# Side-chain replacements in a minibinder against a DUF1285 protein

The binder covered a mixed surface on a DUF1285 domain-containing protein from Myxococcia: a patch of aromatic and aliphatic side chains from strands and a short helix, bordered by polar and charged loops. It was a 73-residue minibinder that met this surface with its first two helices.

Target: MSGKQNGIPTFHPTETESLHSIPTRFLVDGLLSFRTEGGWFFRGEKIDHKGTQRFLSAQLQRNEEGQYWVVNGPQRVLVEIEDVPFLIMSIDCQQEALVLLLNDGTEDILDPERFFLAEDGVMYAEVKSGKAGAKEGEGHLAMLSRQAVFQISDLFEEGEDGGFVLQWKGERFPIKPRTASVE

Starting binder: MSKKERIEEKARDILGGFENFSKMLQRALKYAENGEDEEEVVAELEFIRNQPTNFFSYSFSELIKIIKEEEDE

This is the structural model for those sequences.
Amino acid sequence: MSGKQNGIPTFHPTETESLHSIPTRFLVDGLLSFRTEGGWFFRGEKIDHKGTQRFLSAQLQRNEEGQYWVVNGPQRVLVEIEDVPFLIMSIDCQQEALVLLLNDGTEDILDPERFFLAEDGVMYAEVKSGKAGAKEGEGHLAMLSRQAVFQISDLFEEGEDGGFVLQWKGERFPIKPRTASVE
Amino acid sequence: MSKKERIEEKARDILGGFENFSKMLQRALKYAENGEDEEEVVAELEFIRNQPTNFFSYSFSELIKIIKEEEDE
């Protein structure tokens, strides 16, 4: 059987292959977009079904060029990302870990060294290190929801230089300015 | 959350998926009838062909897994 079906080549990744090596695309610009407010949009209309939204977020993969794709079996769709690919819905401050709940329904652990503040007051963290197309030691930016900020806010302190620090397990972690180093 | 509640929640999610994909299909067919951009209509139909299949395959497997769970204490 050829690797093509209806003029769209079929790709069946069997392992940890990156999106860079995937040969198949059926792409229409603007088909899918992800917005930090409102979630997923299909051809400009909001997808109201939360199960579908979580499922789409779980399919996100970043290629070597920093572009995000929904990848599901043979389907590859380029996603227009408004700001960041993921959202942190809540933070559970446990004794040993700051546990994040992401918008794809999965959990992660906050790395205090990878926690950022933008000039407009919005907070971000890196998530899914080494997953979804990220190399080991690299993550994806996620925006903290208002609820997540509230849940972790008791750990914030103002530093001597007017910046903010995250105080965690007896250590102080400067909250870094957000950069656009990840495309 | 109880086993019963988890089953009910997952079942609602699956039912909502049927409604969602039906609405998307109806929109795509309406655009096709109106002579909208053929390439975009084809891309939408290809998306709908694959996404529901995999969503339901995953979602039904999850529901079946919940139903088969032994009591955990």

All structures and outcomes here came from computational prediction, and none was measured in an experiment. Each design was made from, and compared with, the best one so far, called the baseline. Replacements always refer to the binder.

1. The pair p.Phe47Ile/p.Phe55Trp was strongly disfavored by the calculation. In the baseline, the binder's Phe47 on helix 2 lay among target Leu32, Phe42, Leu56, Gln75 and Val77, while its Phe55 rested on target His49, Gly51 and Phe55. The variant could not be placed reliably. Shrinking one ring-bearing side chain and enlarging the other may have spoiled the fit, but their effects could not be separated.

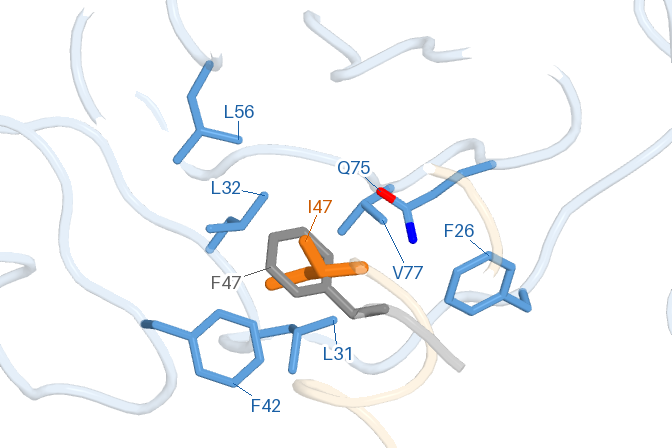
p.Phe47Ile laid onto the earlier pose near target Leu32, Phe42, Leu56 and Val77, with the old side chain gray, the new one orange and target residues blue. Dashes in these pictures mark polar contacts in a single prediction; the text goes by what most predictions agree on, which may be fewer bonds.

2. With p.Arg12Glu/p.Glu40Ile, predicted affinity rose sharply, and this design became the baseline. Position 12 on helix 1 had no lasting contact with the target before or after. On helix 2, Glu40 had formed a salt bridge with target Arg43, and Ile40 packed against that arginine instead. Arginine's hydrocarbon stem can suit a nonpolar neighbor, which offered a plausible explanation, although neither replacement was tested alone.

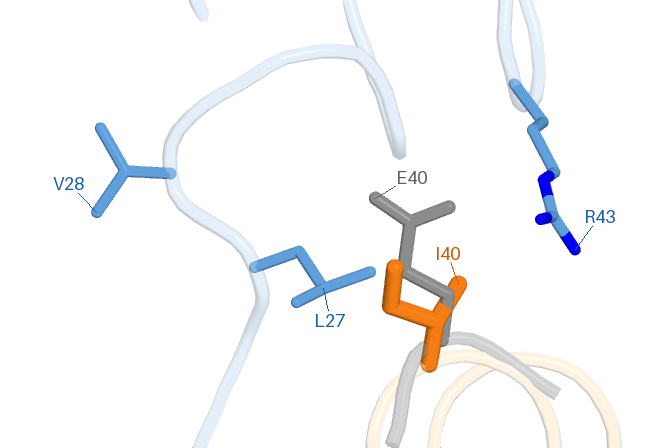
p.Glu40Ile with target Leu27, Val28 and Arg43.

3. The design with p.Asn20Leu/p.Phe21Ser was predicted to bind much more weakly. On helix 1, Asn20 had touched target His49 and hydrogen-bonded to Thr52, whereas leucine merely packed on Thr52. Ser21 lost the contact that phenylalanine had made with the same threonine. Hydrogen bonds from helix 2 to target Gln75 also disappeared, suggesting that the disturbance spread.

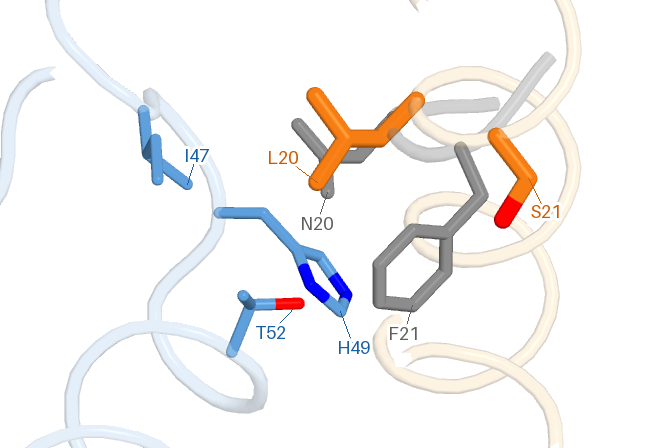
p.Asn20Leu/p.Phe21Ser with target Ile47, His49 and Thr52.

4. Predicted affinity fell steeply with p.Phe21Ile/p.Phe47Trp. The binder's Phe21 had lain against target Thr52, and its Phe47 against Leu32, Phe42 and Leu56. No trustworthy pose emerged for the variant. Tryptophan may have been too bulky for that hydrophobic patch, though the loss of the ring at 21 could also have contributed.

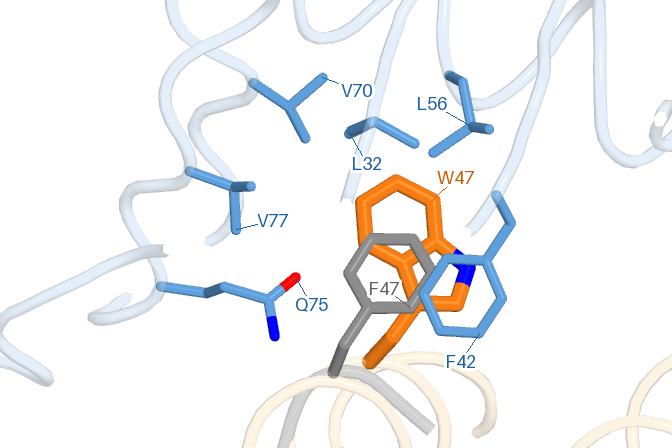
p.Phe47Trp laid onto the earlier pose among target Leu32, Phe42, Leu56 and Val77.

5. The single replacement p.Asn20Gln was favored by the calculation and was carried forward. Glutamine gave up asparagine's hydrogen bond to target Thr52, but bonded to the backbone of Asp48 and His49 and packed on Ile47, His49 and Thr52. The extra methylene apparently let the amide reach the target's loop. Elsewhere, the binder's Lys23 gained a salt bridge with target Asp48, and its Phe47 picked up Val77.

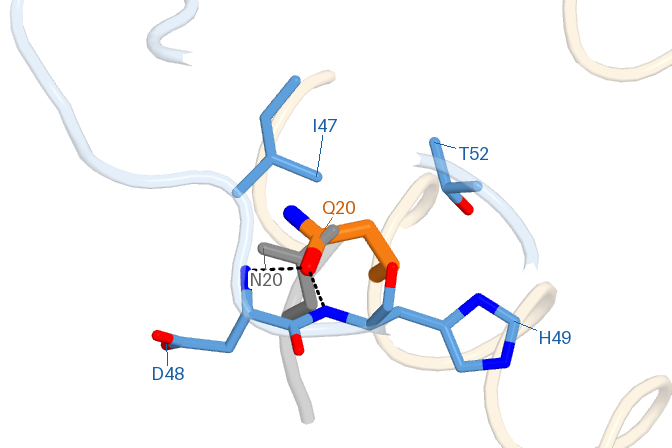
p.Asn20Gln with target Ile47, Asp48, His49 and Thr52.

6. The calculation heavily disfavored p.Gly17Gln/p.Ala43Phe. The backbone of the binder's Gly17 on helix 1 had hydrogen-bonded to target His49, and its Ala43 on helix 2 had touched target Val28. Both replacements added bulk where a very small residue had approached the target. Crowding was therefore plausible, but the model gave no dependable pose in which to check it.

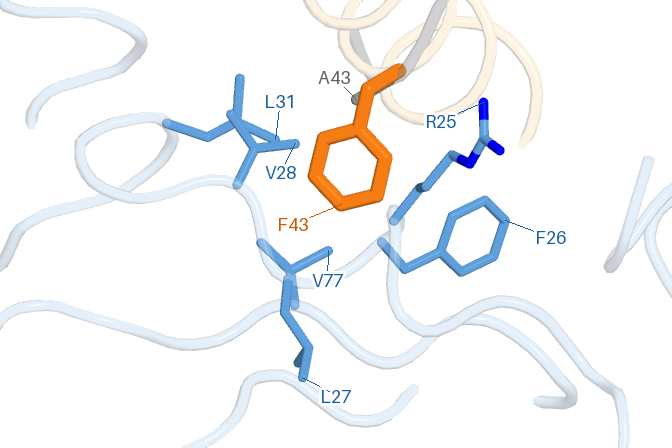
p.Ala43Phe laid onto the earlier pose near target Phe26, Val28, Leu31 and Val77.

7. After p.Glu44Ala/p.Arg49Lys, predicted affinity was essentially unchanged, and the baseline stood. On helix 2, alanine kept Glu44's contact with target Phe42 but lost its packing and salt bridge with Arg43. Binder position 49 made no steady contact in either form. The binder's Lys23 also lost its pairing with target Asp48, while its Phe47 gained Leu31. These salt bridges thus seemed dispensable in this setting.

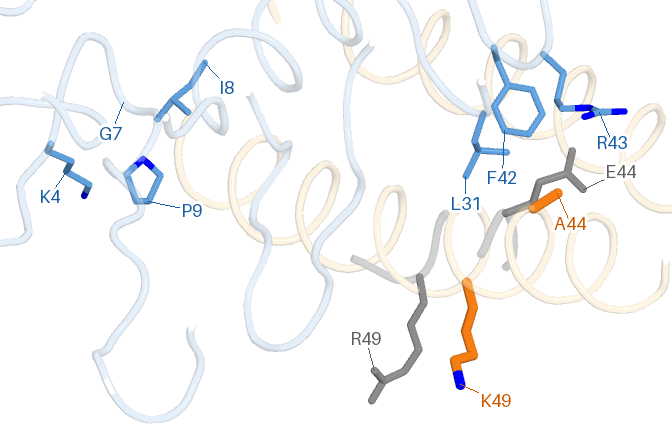
p.Glu44Ala/p.Arg49Lys with target residues including Leu31, Phe42 and Arg43.

8. A large fall in predicted affinity followed p.Glu36Asp/p.Phe47Trp. In a binder loop, Glu36 had only grazed target Arg43, and aspartate formed a salt bridge with it. Trp47 touched target Leu32, Phe42, Leu56 and Val77, just as phenylalanine had. The binder's Arg27 lost its packing on target Arg43, and its Asn50 a hydrogen bond to the backbone of target Asn72. These contacts hardly explained so large a drop, but tryptophan at 47 had now appeared in two poor designs.

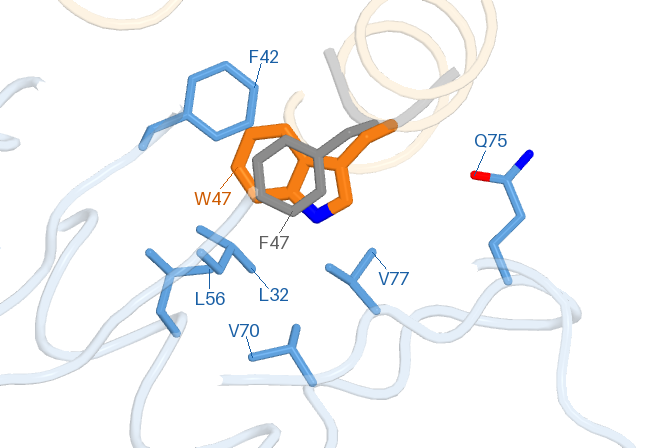
p.Phe47Trp among target Leu32, Phe42, Leu56, Val70, Gln75 and Val77.

9. The design carrying p.Tyr31Arg/p.Gln51Leu was predicted to bind more tightly and became the baseline. At the end of helix 1, Arg31 kept tyrosine's packing on target Arg43 and added a salt bridge to Glu45, despite bringing like charges together. On helix 2, Gln51 had hydrogen-bonded to target Gln59 and Gln75. Leucine instead packed on target Phe55, with its backbone bonding to Asn72. The pose shifted, the binder's Phe21 left target Thr52, and its Arg27 lost hydrogen bonds to the target backbone. Either the new charge pair or the nonpolar packing might have outweighed those losses.

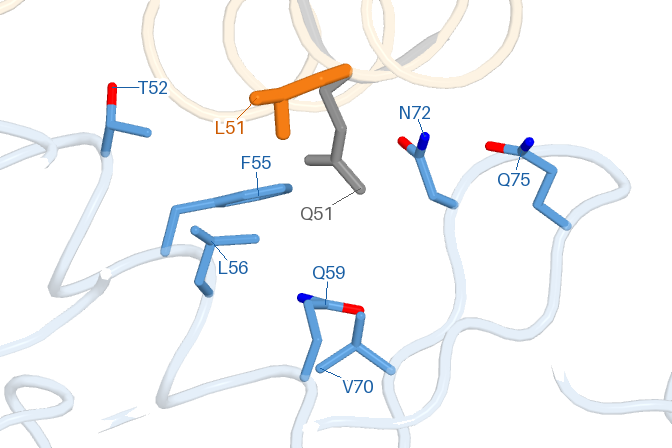
p.Gln51Leu with target Phe55, Leu56, Gln59, Asn72 and Gln75.

10. On its own, p.Ala28Glu lowered predicted affinity. The alanine on helix 1 had made no regular contact, whereas glutamate lay against target Phe42. The binder's Asp13 gained a salt bridge to target Arg54, but its Ile40 came away from target Arg43. A carboxylate is costly to shield from water beside a nonpolar ring, which may explain why the new contact did not help.

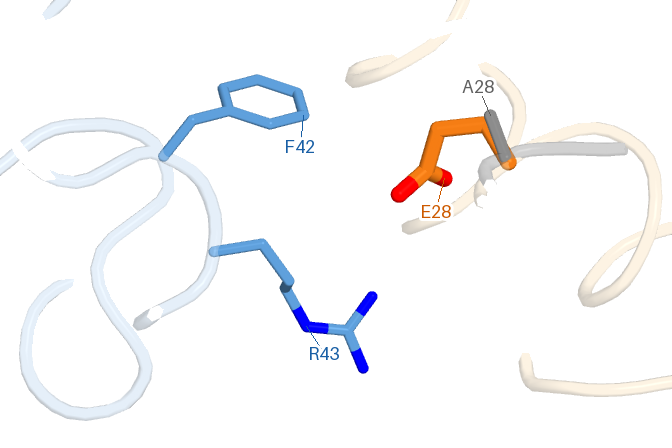
p.Ala28Glu beside target Phe42 and Arg43, with the old binder laid onto the new pose.

11. The calculation was indifferent to p.Asp13Asn, which was not kept. Like aspartate, asparagine at this helix 1 position hydrogen-bonded to target His49 through both backbone and side chain, although the binder's Gly17 lost its bond to that histidine. The negative charge therefore appeared unnecessary.

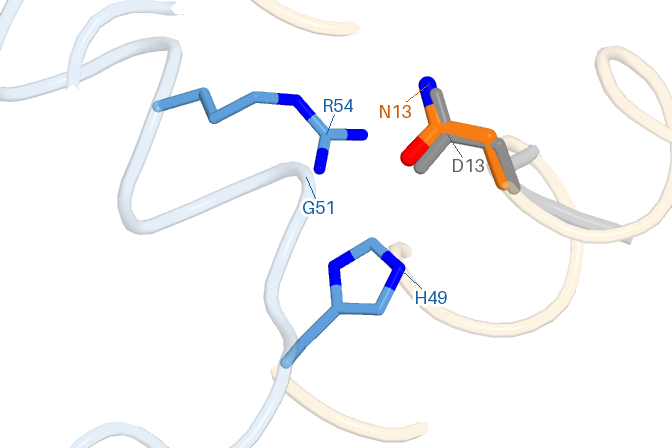
p.Asp13Asn near target His49, Gly51 and Arg54, with the old binder laid onto the new pose.

12. With p.Glu71Asp, predicted affinity stayed about level, and the baseline remained. Neither acid engaged the target from this loop near the binder's C-terminus, so shortening the side chain had little to disturb.

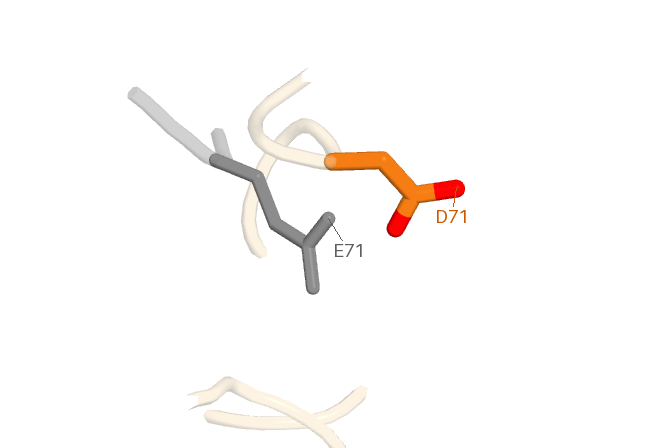
p.Glu71Asp, with no target residue close enough to be drawn.

13. The combination p.Asp13Thr/p.Glu44Tyr was predicted to bind far more weakly. Thr13 retained the backbone hydrogen bond to target His49 but lost the side-chain one. Tyr44 still packed on target Phe42 and Arg43, without the salt bridge. Since alanine at 44 had been tolerated earlier, the missing bond at 13 or the bulk of tyrosine seemed a likelier cause than the lost charge pair.

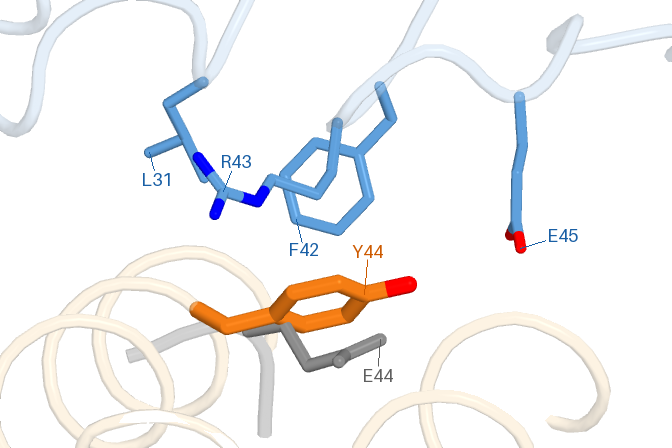
p.Glu44Tyr with target Leu31, Phe42, Arg43 and Glu45.

14. Predicted affinity plunged with p.Phe47Asn/p.Leu51Asn. In the baseline, the binder's Phe47 packed on target Leu31, Leu32, Phe42, Asn72 and Val77, and its Leu51 on target Phe55. The variant had no convincing pose. Small polar amides were probably poor substitutes on this largely hydrophobic face.

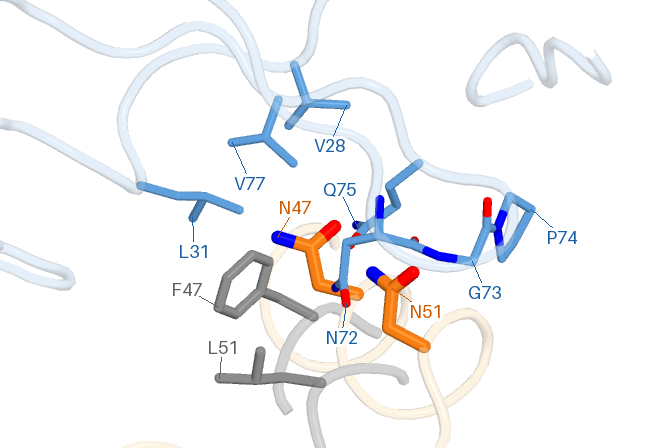
p.Phe47Asn/p.Leu51Asn laid onto the earlier pose near target Leu31, Asn72, Gln75 and Val77.

15. The pair p.Gly17His/p.Phe47Val was disfavored by a wide margin in the calculation. In place of glycine's backbone bond to target His49, His17 packed on His49, Gly51 and Thr52 and hydrogen-bonded to the latter two. Val47 kept target Phe42 and Val77 and gained Phe26, but lost Leu31, Leu32, Asn72 and the backbone bonds to Asn72 and Gln75. The pose moved, pulling the binder's Leu51 off target Phe55 and its own Phe55 off target His49 and Gly51. The histidine's new contacts apparently could not offset this rearrangement, and may have helped cause it.

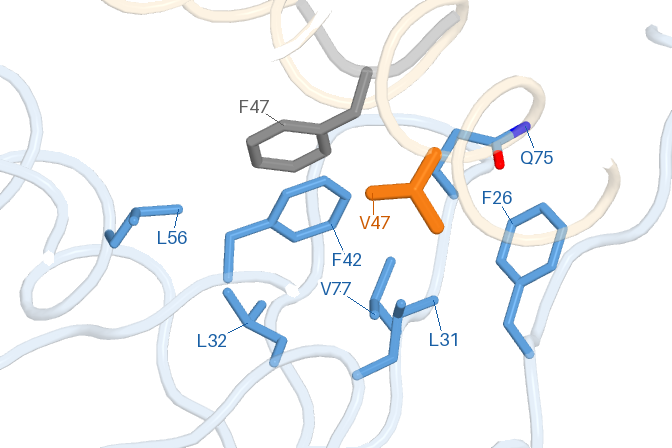
p.Phe47Val among target Phe26, Leu31, Leu32, Phe42 and Val77.

16. Predicted affinity barely moved with p.Ala43Val/p.Asn50Tyr, and the pair was not adopted. Val43 packed on target Val28, whereas alanine's backbone had bonded to Gln75. Further along helix 2, Tyr50 kept asparagine's contact with target Asn72 and exchanged Gly73 for Pro74. This edge of the site seemed to have some room, unless opposing effects canceled.

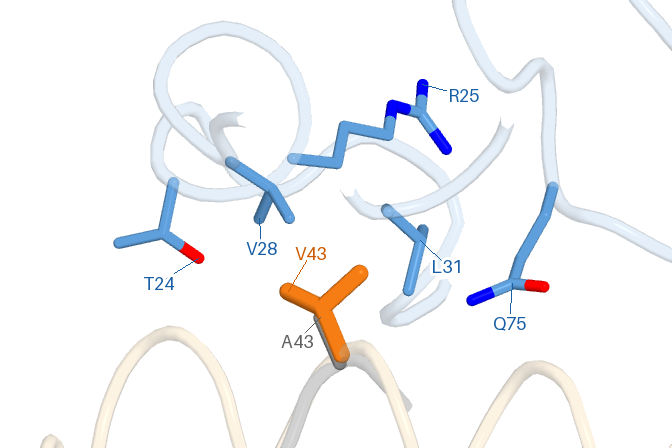
p.Ala43Val near target Val28, Leu31 and Gln75, with the old binder laid onto the new pose.

17. The design with p.Asp13Ser/p.Glu44Asn was predicted to bind more weakly. Serine, like threonine, kept only the backbone bond to target His49. Asn44 still packed on target Phe42 and Arg43, with a hydrogen bond replacing the salt bridge. The binder's Leu51 gained target Leu56, while its Ile40 left target Arg43. The result again suggested that the side-chain bond at 13 mattered, without isolating it.

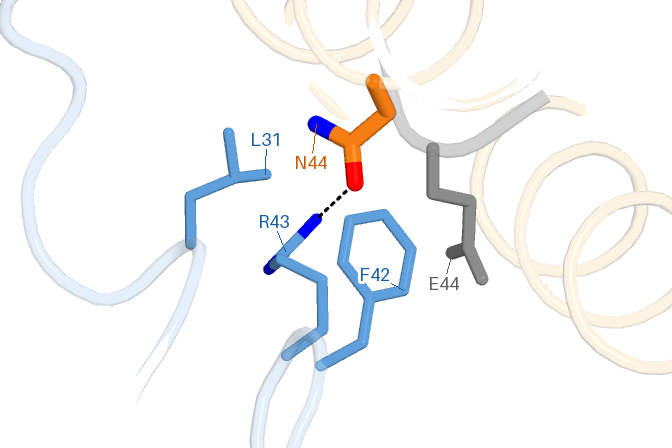
p.Glu44Asn with target Leu31, Phe42 and Arg43.

18. The calculation strongly disfavored p.Leu51Tyr/p.Tyr58Ile. Tyr51 packed on and hydrogen-bonded to target Thr52, giving up leucine's contact with Phe55 and its backbone bond to Asn72. Further along helix 2, Ile58 still touched target Phe55, though with less surface to offer than tyrosine. Poorer coverage of that target ring was a possible cause.

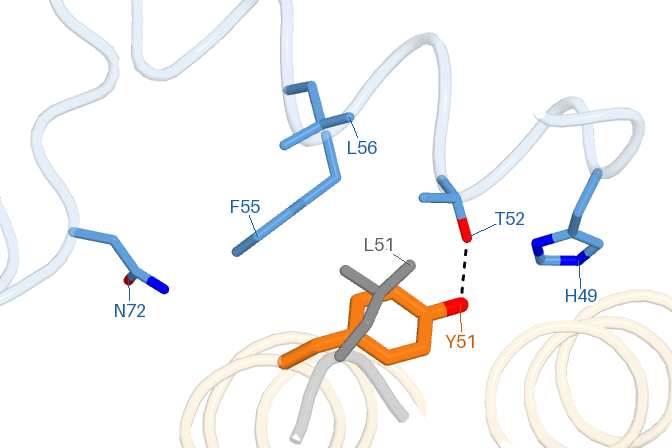
p.Leu51Tyr with target His49, Thr52, Phe55, Leu56 and Asn72.

The best design overall was design 9, which carried p.Arg12Glu/p.Asn20Gln/p.Tyr31Arg/p.Glu40Ile/p.Gln51Leu. It had a confidently modelled interface and was predicted to bind much more tightly than the starting binder.

Final binder: MSKKERIEEKAEDILGGFEQFSKMLQRALKRAENGEDEEIVVAELEFIRNLPTNFFSYSFSELIKIIKEEEDE

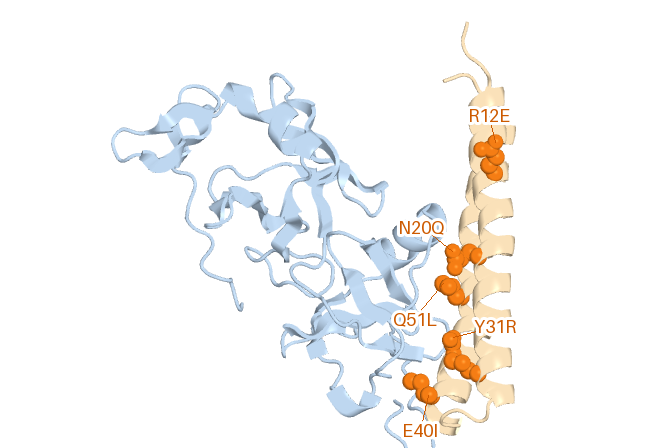
The whole final complex, with the target pale blue, the binder pale orange and the side chains that differ from the start as orange spheres.

For this target, the predictions favored a nonpolar center on helix 2. The binder's Phe47 lay against target Leu31, Leu32, Phe42 and Val77, and every design that replaced it fared much worse, though always with a second replacement present. Binder Leu51, Phe55 and Tyr58 covered the target's Phe55, and the calculation preferred designs that kept this group.

On helix 1, the predictions favored polar side chains able to reach the target's loop around His49. Glutamine at 20 was the only gain traced to a single replacement, while aspartate or asparagine served at 13, and glycine remained the choice at 17. Near target Arg43 and Glu45, the favored designs had isoleucine at binder position 40 and arginine at 31, each introduced with a partner replacement.

The predictions argued against glutamate at binder position 28, beside target Phe42. Less directly, they argued against bulk at 17, serine or threonine at 13, loss of the ring at 21, and asparagine or tyrosine at 51. Added contacts or salt bridges did not by themselves ensure a higher predicted affinity.